# A nanobody against bacterial shikimate kinase: design review

The starting design is a 113-residue nanobody that sits against a largely helical surface of bacterial shikimate kinase, using all three CDR loops and some framework. All structures and binding effects here are computed predictions rather than laboratory measurements.

Target sequence: MKKTIIISPGCGKTTLSKKYKKLIDIDSLLTKNEKIFLKKHFINGNFEKHLEKEYNILKNKIKNLNDELILLTNHPIQAEKYQLKIIGNYKLSRDNLEKILNDRKKGNDFFHNDITLITWYLNKDSIIFNSFSDLDKIIQKYI

Starting design: DVQLQASGGGSVQAGGSLRLSCVASQNFTDDNPMGWYRQVPGSQRERVAYIYEDRTRYAGSVEGRFTISRDNAKNSIYLQMNNLKPEDSAVYYCRAGFFRSYWGQGTQVTVSS

A model of the two together, with the target as the first chain:
């Protein structure tokens, strides 16, 4: 059974996966065209359909990963859908997440920010960290 | 499963008001987004308004005229629709959930000029 650490969105999963070869960010498994395809399902706010289409794209890619890798996922539903063993579950403090999202509110990204905040809220069984430095220290325990 | 019951549709003249109600079968409104969608025959459903936590969002075409609200004691959300236009005529559906979607039956809103 492949392992996952859940890190709610907005929290540096891409940076961790570049820093540690044992970690792979689930979003890095999508091609640019696949990301564009999946984004179209946000038009009507249908995140359930987004998850169904994501699963159809990623199921075989995840199955074919080396079992020694730890997959960084965004929310518990991904761990459930891909049958991953959750070994950690973390999210940035709400106040710090909102600061980051407010800096990003320029333009028309309010739906992406809302998705991030809703995902954060629904991930209730998580340990809160306050900075990327804190997260990096936590993650080193798994390497 | 969550059951949703939408009501409050009807016919009004342009400039009029209506209030839609949606009752959930269980305490769903605190934990997940809820919202209103509308559909004109031959078109896809479009998002009109949604609420999560203490935040509300509106489609640009209804902002300033429609207000979504939530009453957690009644497991309900509402859509207050003011200054209605013929373009607002549609079947209105309430929706709940984020990772899974639950839909109510539609309620017809008809705005005559």
């Amino acid at each position: 059974m492949k392992k996952t650490i859940i890190i709610s969105p907005g929290c540096g999963k891409t940076t961790l996966s570049k820093k540690y070869k044992k970690l792979i960010d689930i979003d890095s498994l999508l091609t640019k065209n696949e990301k564009i395809f999946l984004k179209k399902h946000f038009i009507n706010g249908n995140f359930e359909k987004h998850l169904e289409k994501e699963y159809n794209i990623l199921k075989n890619k995840i199955k074919n990963l080396n079992d020694e890798l730890i997959l960084l996922t965004n929310h518990p539903i991904q761990a459930e859908k891909y049958q991953l063993k959750i070994i950690g579950n973390y999210k940035l403090s709400r106040d710090n997440l909102e600061k980051i999202l407010n800096d990003r509110k320029k333009g028309n990204d309010f739906f992406h920010n809302d998705i991030t905040l809703i995902t954060w809220y629904l991930n209730k069984d998580s340990i809160i960290f306050n900075s990327f430095s804190d997260l990096d220290k936590i993650i080193q325990k798994y390497i | 499963d969550v059951q949703l019951q939408a009501s409050g549709g009807g016919s009004v003249q342009a400039g009029g008001s209506l209030r839609l109600s949606c009752v959930a079968s269980q305490n769903f409104t605190d934990d997940n987004p809820m919202g209103w969608y509308r559909q004109v025959p031959g078109s896809q459903r479009e998002r009109v308004a949604y609420i999560y936590e203490d935040r509300t969002r509106y489609a640009g075409s209804v902002e300033g005229r429609f207000t979504i609200s939530r009453d957690n004691a009644k497991n309900s959300i509402y859509l207050q629709m003011n200054n209605l236009k013929p373009e607002d005529s549609a079947v209105y559906y309430c929706r709940a959930g984020f990772f899974r979607s639950y839909w109510g039956q539609g309620t017809q809103v008809t705005v005559s000029s």

Numbering runs sequentially along each chain and follows no antibody scheme. In the binder's CDR3, F98 and F99 rest among mostly hydrophobic target side chains. In CDR2, Y50, Y52 and R57 gather around the target's D114. The binder's D31, E53 and R55 form salt bridges with the target's K124, R94 and E98, respectively.

## 1. D30F and F99K

Given D30F in CDR1 and F99K in CDR3, the model expects greatly diminished binding. D30 has no steady partner, whereas F99 lies against the target's F47, L51, H75, I77 and L122. Lysine plausibly suits that greasy patch poorly, but the variant cannot be placed reliably and the two effects cannot be separated. Neither replacement is kept.

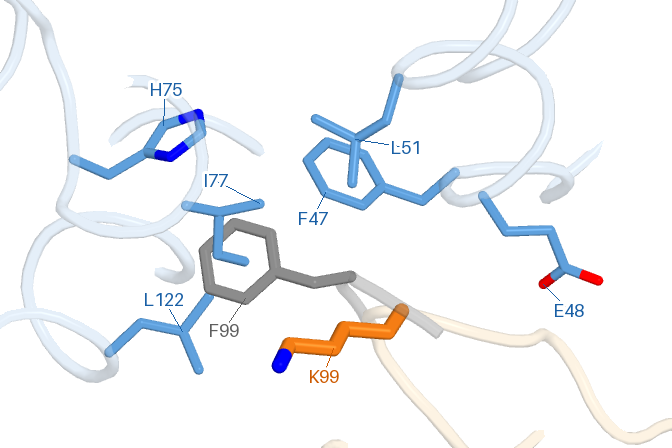
F99K beside target residues F47, L51, H75, I77 and L122, with the old side chain gray, the new one orange and the target blue. Only one of the repeated predictions is pictured each time, with dashes for its possible hydrogen bonds; only those that persist from model to model count as bonds in the text.

## 2. F98I

The F98I variant's predicted affinity falls sharply. The original CDR3 ring nestles among the target's F47, I115, I118 and L122, and with isoleucine no dependable binding geometry emerges. Isoleucine is still hydrophobic, so the ring's size or flat shape probably matters. F98 stays.

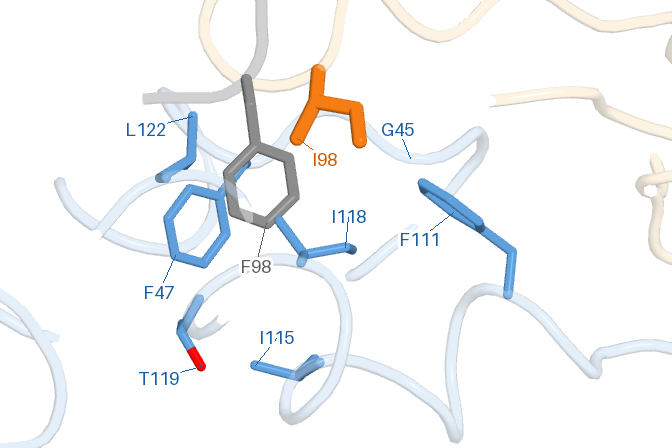
F98I among target residues F47, I115, I118 and L122.

## 3. F98V

F98V is modelled as a strongly affinity-reducing change and is dropped. Valine is shorter than isoleucine and likewise branches close to the backbone. It presumably cannot span the space between the target's F47 and I118 as phenylalanine does, though the complex is too uncertain to show this.

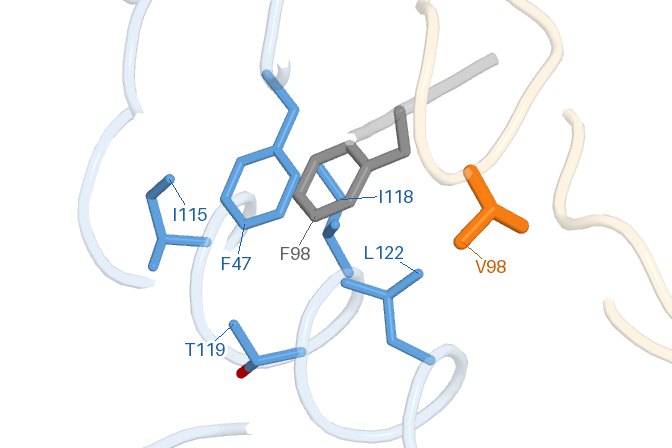
F98V with target residues F47, I115, I118, T119 and L122.

## 4. R55Y and R100K

There is reason to expect that R55Y in CDR2, with R100K in CDR3, makes binding much weaker. R55 pairs with the target's E98, while R100 only grazes its E48. Lysine preserves a positive charge and tyrosine does not, so losing the salt bridge is one possible cause. With no trustworthy placement, neither replacement can be singled out, and the starting design stands.

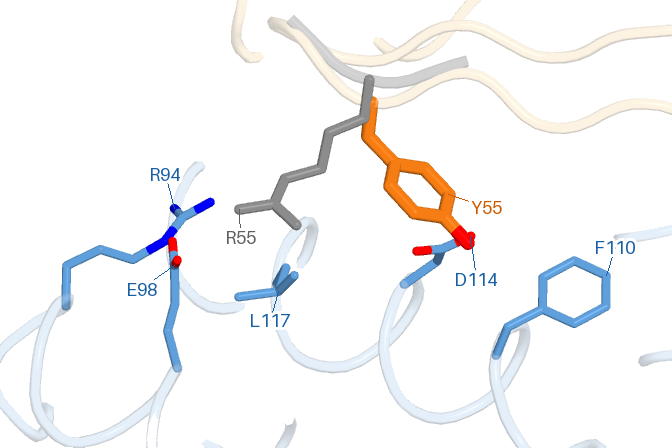
R55Y laid onto the earlier design's pose, near target residues R94, E98 and L117.

## 5. N32W and Y52I

With N32W in CDR1 and Y52I in CDR2, expected binding is greatly diminished. N32 brushes the target's L122, and tryptophan finds no lasting partner. Y52 hydrogen-bonds to the target's D114 and leans on D114 and I118; isoleucine, lacking both hydroxyl and ring, meets Y121 instead.

The binder shifts, and its R47 and D54 gain salt bridges to the target's D114 and R94. However, Y50 loses its packing against the target's F111, and R57 against F110 and D114. The new charge pairs apparently do not compensate, and both replacements are discarded.

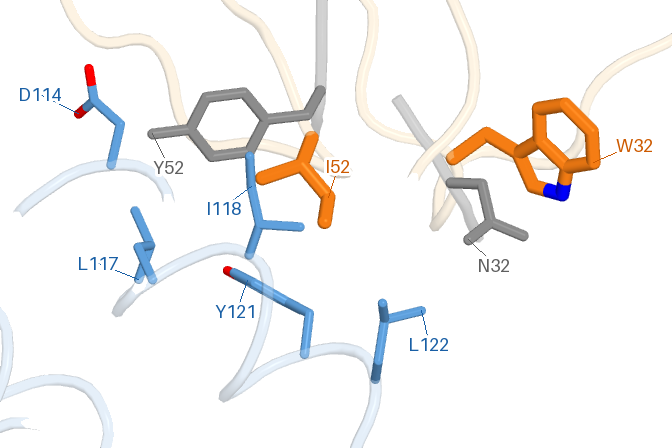
Y52I and N32W with target residues D114, I118, Y121 and L122.

## 6. F98A

The F98A variant's computed affinity drops steeply, and its position on the target is unresolved. Alanine leaves only a methyl group where the ring meets the target's hydrophobic cluster. Together with isoleucine and valine, it suggests that this site needs a broad side chain. F98 is retained.

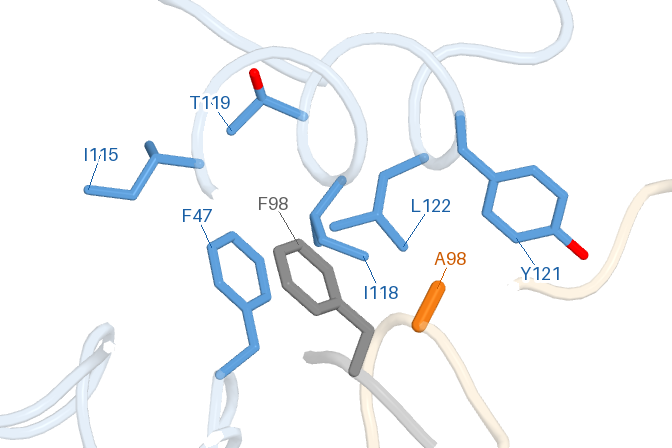
F98A facing target residues F47, I115, I118 and L122.

## 7. R57Y

In the modelled complex, R57Y in CDR2 is a strongly affinity-reducing change. Arginine lies along the target's F110 and D114 and forms a salt bridge with the latter. Tyrosine offers bulk without the charge, which may be why the model cannot settle on a placement. The starting design remains the best design so far.

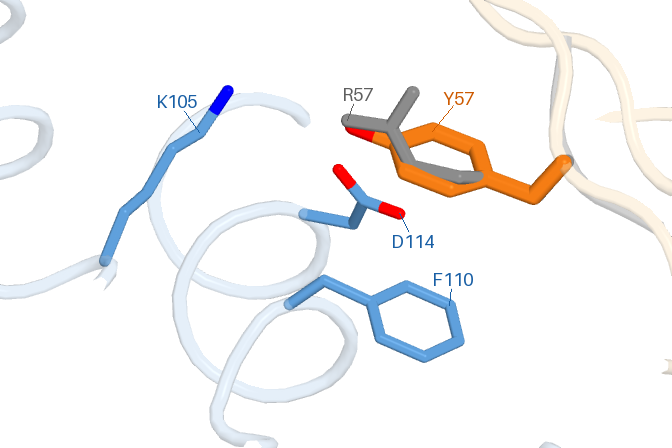
R57Y laid onto the earlier design's pose, beside target residues K105, F110 and D114.

## 8. D30F and S101T

There is reason to expect that D30F in CDR1, with S101T in CDR3, makes binding stronger. S101 hydrogen-bonds to the target's E48 through its backbone. Threonine keeps that bond and adds one from its side chain, perhaps because branching helps orient the hydroxyl. Position 30 makes no sustained contact before or after.

The visible gain is at position 101, but neither replacement is tested alone. The result does hint that F99K was the costly part of variant 1. Both D30F and S101T are carried forward in the best design so far.

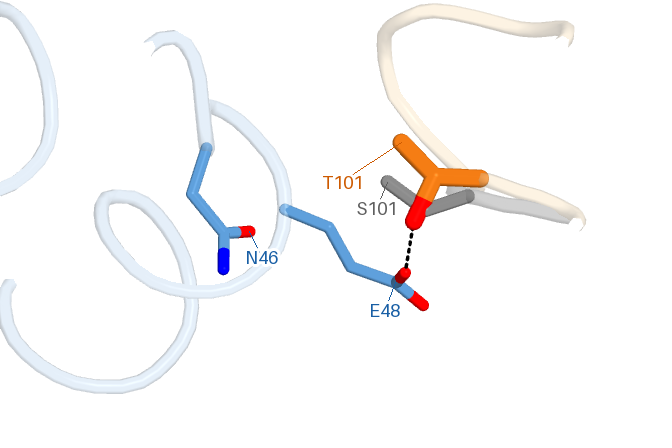
S101T next to target residues N46 and E48.

## 9. E53R and F99R

Given E53R in CDR2 and F99R in CDR3, the model expects far poorer binding than for variant 8. Reversing the charge at position 53 preserves contact with the target's Y121 but breaks the salt bridge to R94. R99 gains salt bridges to the target's E48 and E80 and a backbone hydrogen bond with E48, yet retains only I77 of the ring's packing partners.

The binder also moves, making new contacts through R47, Y52 and R55, while Y50 loses its hydrogen bond to the target's D114 and its contact with F111. Added salt bridges again seem a poor trade for the original fit, and neither replacement is kept.

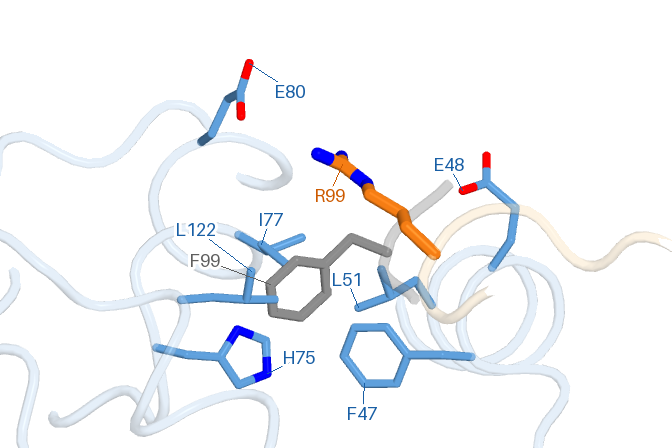
F99R amid target residues F47, E48, I77 and E80.

## 10. R57H and F99L

The predicted affinity of the variant carrying R57H and F99L decreases greatly. Histidine is shorter than arginine and mostly neutral, so it is unlikely to sustain the salt bridge to the target's D114. Leucine offers the patch around the target's F47 less surface than phenylalanine. Either could be responsible, since no reliable complex is obtained, and both are dropped.

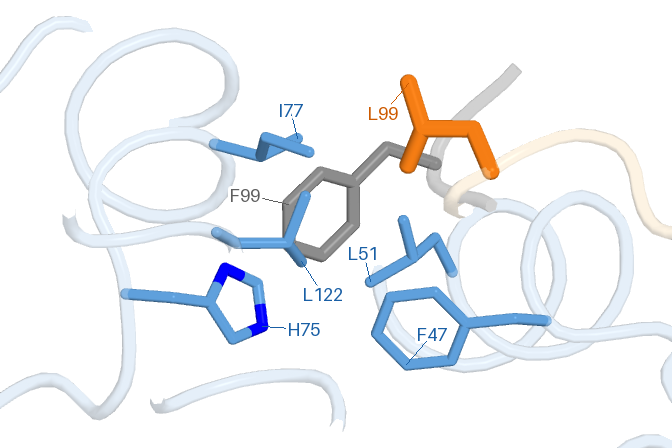
F99L with target residues F47, L51, H75, I77 and L122.

## 11. Y50R

Y50R in CDR2 is computed to be a strongly affinity-reducing change. Y50 rests against the target's F111 and D114 and hydrogen-bonds to D114. Arginine could in principle pair with that aspartate, but the binder's placement becomes uncertain. The site appears to prefer a ring bearing a hydroxyl, and Y50 stays.

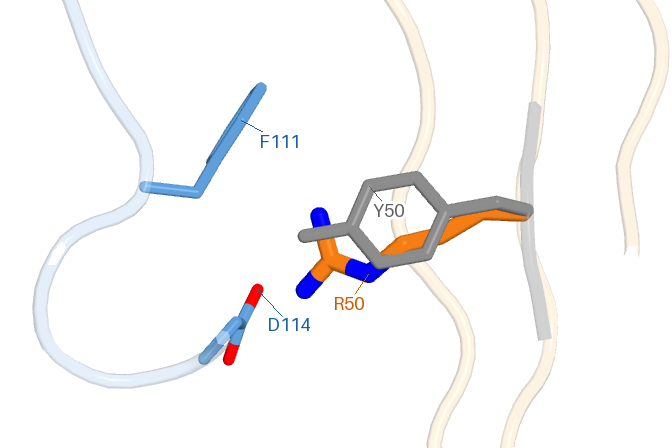
Y50R laid onto the earlier design's pose, by target residues F111 and D114.

## 12. R55W

There is reason to expect that R55W makes binding much weaker. Tryptophan removes a positive charge close to the target's R94 and gains contact with L117 and I118, but gives up the salt bridge to E98. The binder's Y52 also loses its hold on D114 and meets Y121 instead. As with tyrosine in variant 4, the missing charge pair may outweigh any relief from repulsion. R55 is retained.

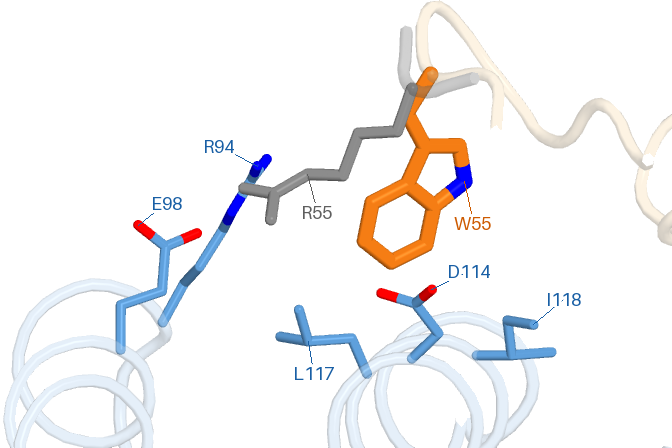
R55W near target residues R94, E98, L117 and I118.

## 13. E53V and R55W

Given E53V with R55W, the model expects greatly diminished binding relative to the best design so far. V53 touches the target's Y121 and W55 its L117, but the salt bridges to R94 and E98 are gone, as is the hydrogen bond from the binder's Y52 to D114. Hydrophobic contact seems an inadequate substitute along this charged edge, and the pair is discarded.

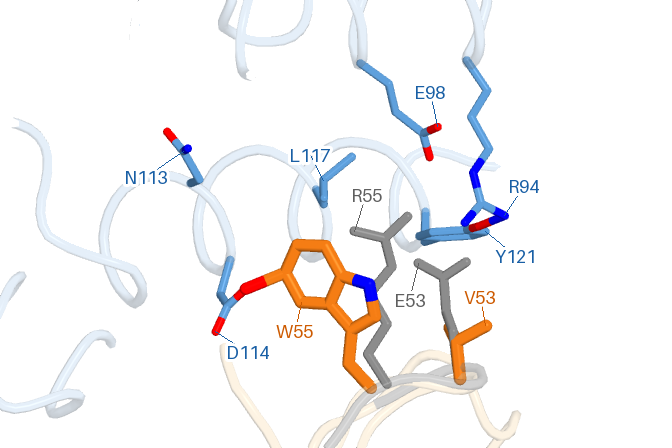
R55W and E53V with target residues R94, E98, L117 and Y121.

## 14. R57Y with F30 and T101 in place

Made on variant 8, R57Y again lowers predicted affinity sharply. This time the contacts can be read: tyrosine only skims the target's D114, and the salt bridge disappears. The binder's Y50 loses contact with F111, while Y52 picks up L117. This supports the inference that position 57 needs arginine's charge and reach. Variant 8 remains the best design so far.

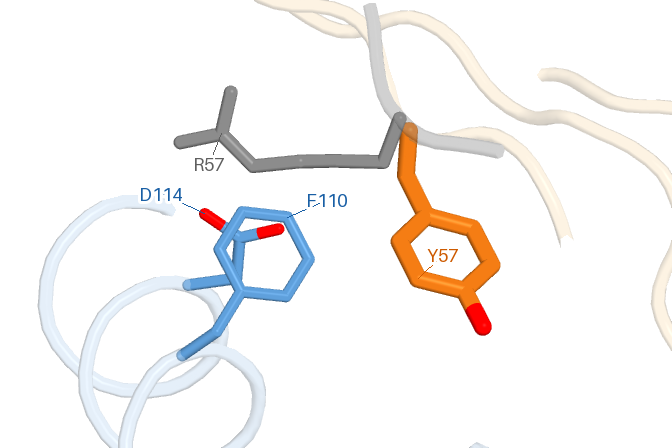
R57Y beside target residues F110 and D114.

## 15. R95Y

R95Y in CDR3 is predicted to be an affinity-enhancing change and is kept. Arginine hydrogen-bonds to the backbone of the target's G45, whereas tyrosine has no persistent target contact, so its own contacts do not explain the gain. Nearby, the binder's F98 gains a backbone-to-backbone hydrogen bond with E48 and contact with T119. Tyrosine may therefore act indirectly, by helping CDR3 settle against the target.

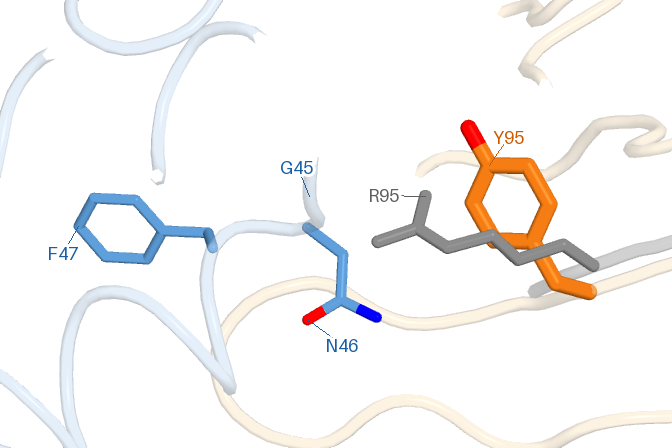
R95Y near target residues G45, N46 and F47.

## The final design and what the target favors

The best design overall is variant 15, which carries D30F, R95Y and S101T. It is predicted to bind better than the start, and its interface is modelled with confidence.

Final design: DVQLQASGGGSVQAGGSLRLSCVASQNFTFDNPMGWYRQVPGSQRERVAYIYEDRTRYAGSVEGRFTISRDNAKNSIYLQMNNLKPEDSAVYYCYAGFFRTYWGQGTQVTVSS

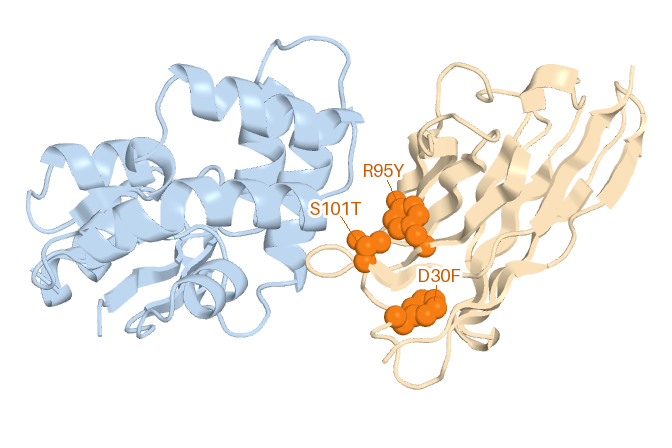
The whole final complex, with the target pale blue, the binder pale orange and the side chains that differ from the start as orange spheres.

The predictions favor a binder anchored in two places. In CDR3, they favor phenylalanine at 98 against the target's F47, I115, I118 and L122, and probably at 99, although that position changes only alongside others. In CDR2, they favor Y50 and R57 around the target's D114, and R55 opposite E98. Paired replacements give less direct support for Y52 beside D114 and for acidic E53 opposite R94.

The predicted gains come from outside these anchors, through Y95 and through F30 with T101. Their mechanism is uncertain, and in the final complex T101 retains only its backbone hydrogen bond to the target's E48. The predictions argue against smaller aliphatic side chains at 98, against exchanging interface rings for charges, and against trading CDR2's salt bridges for hydrophobic bulk.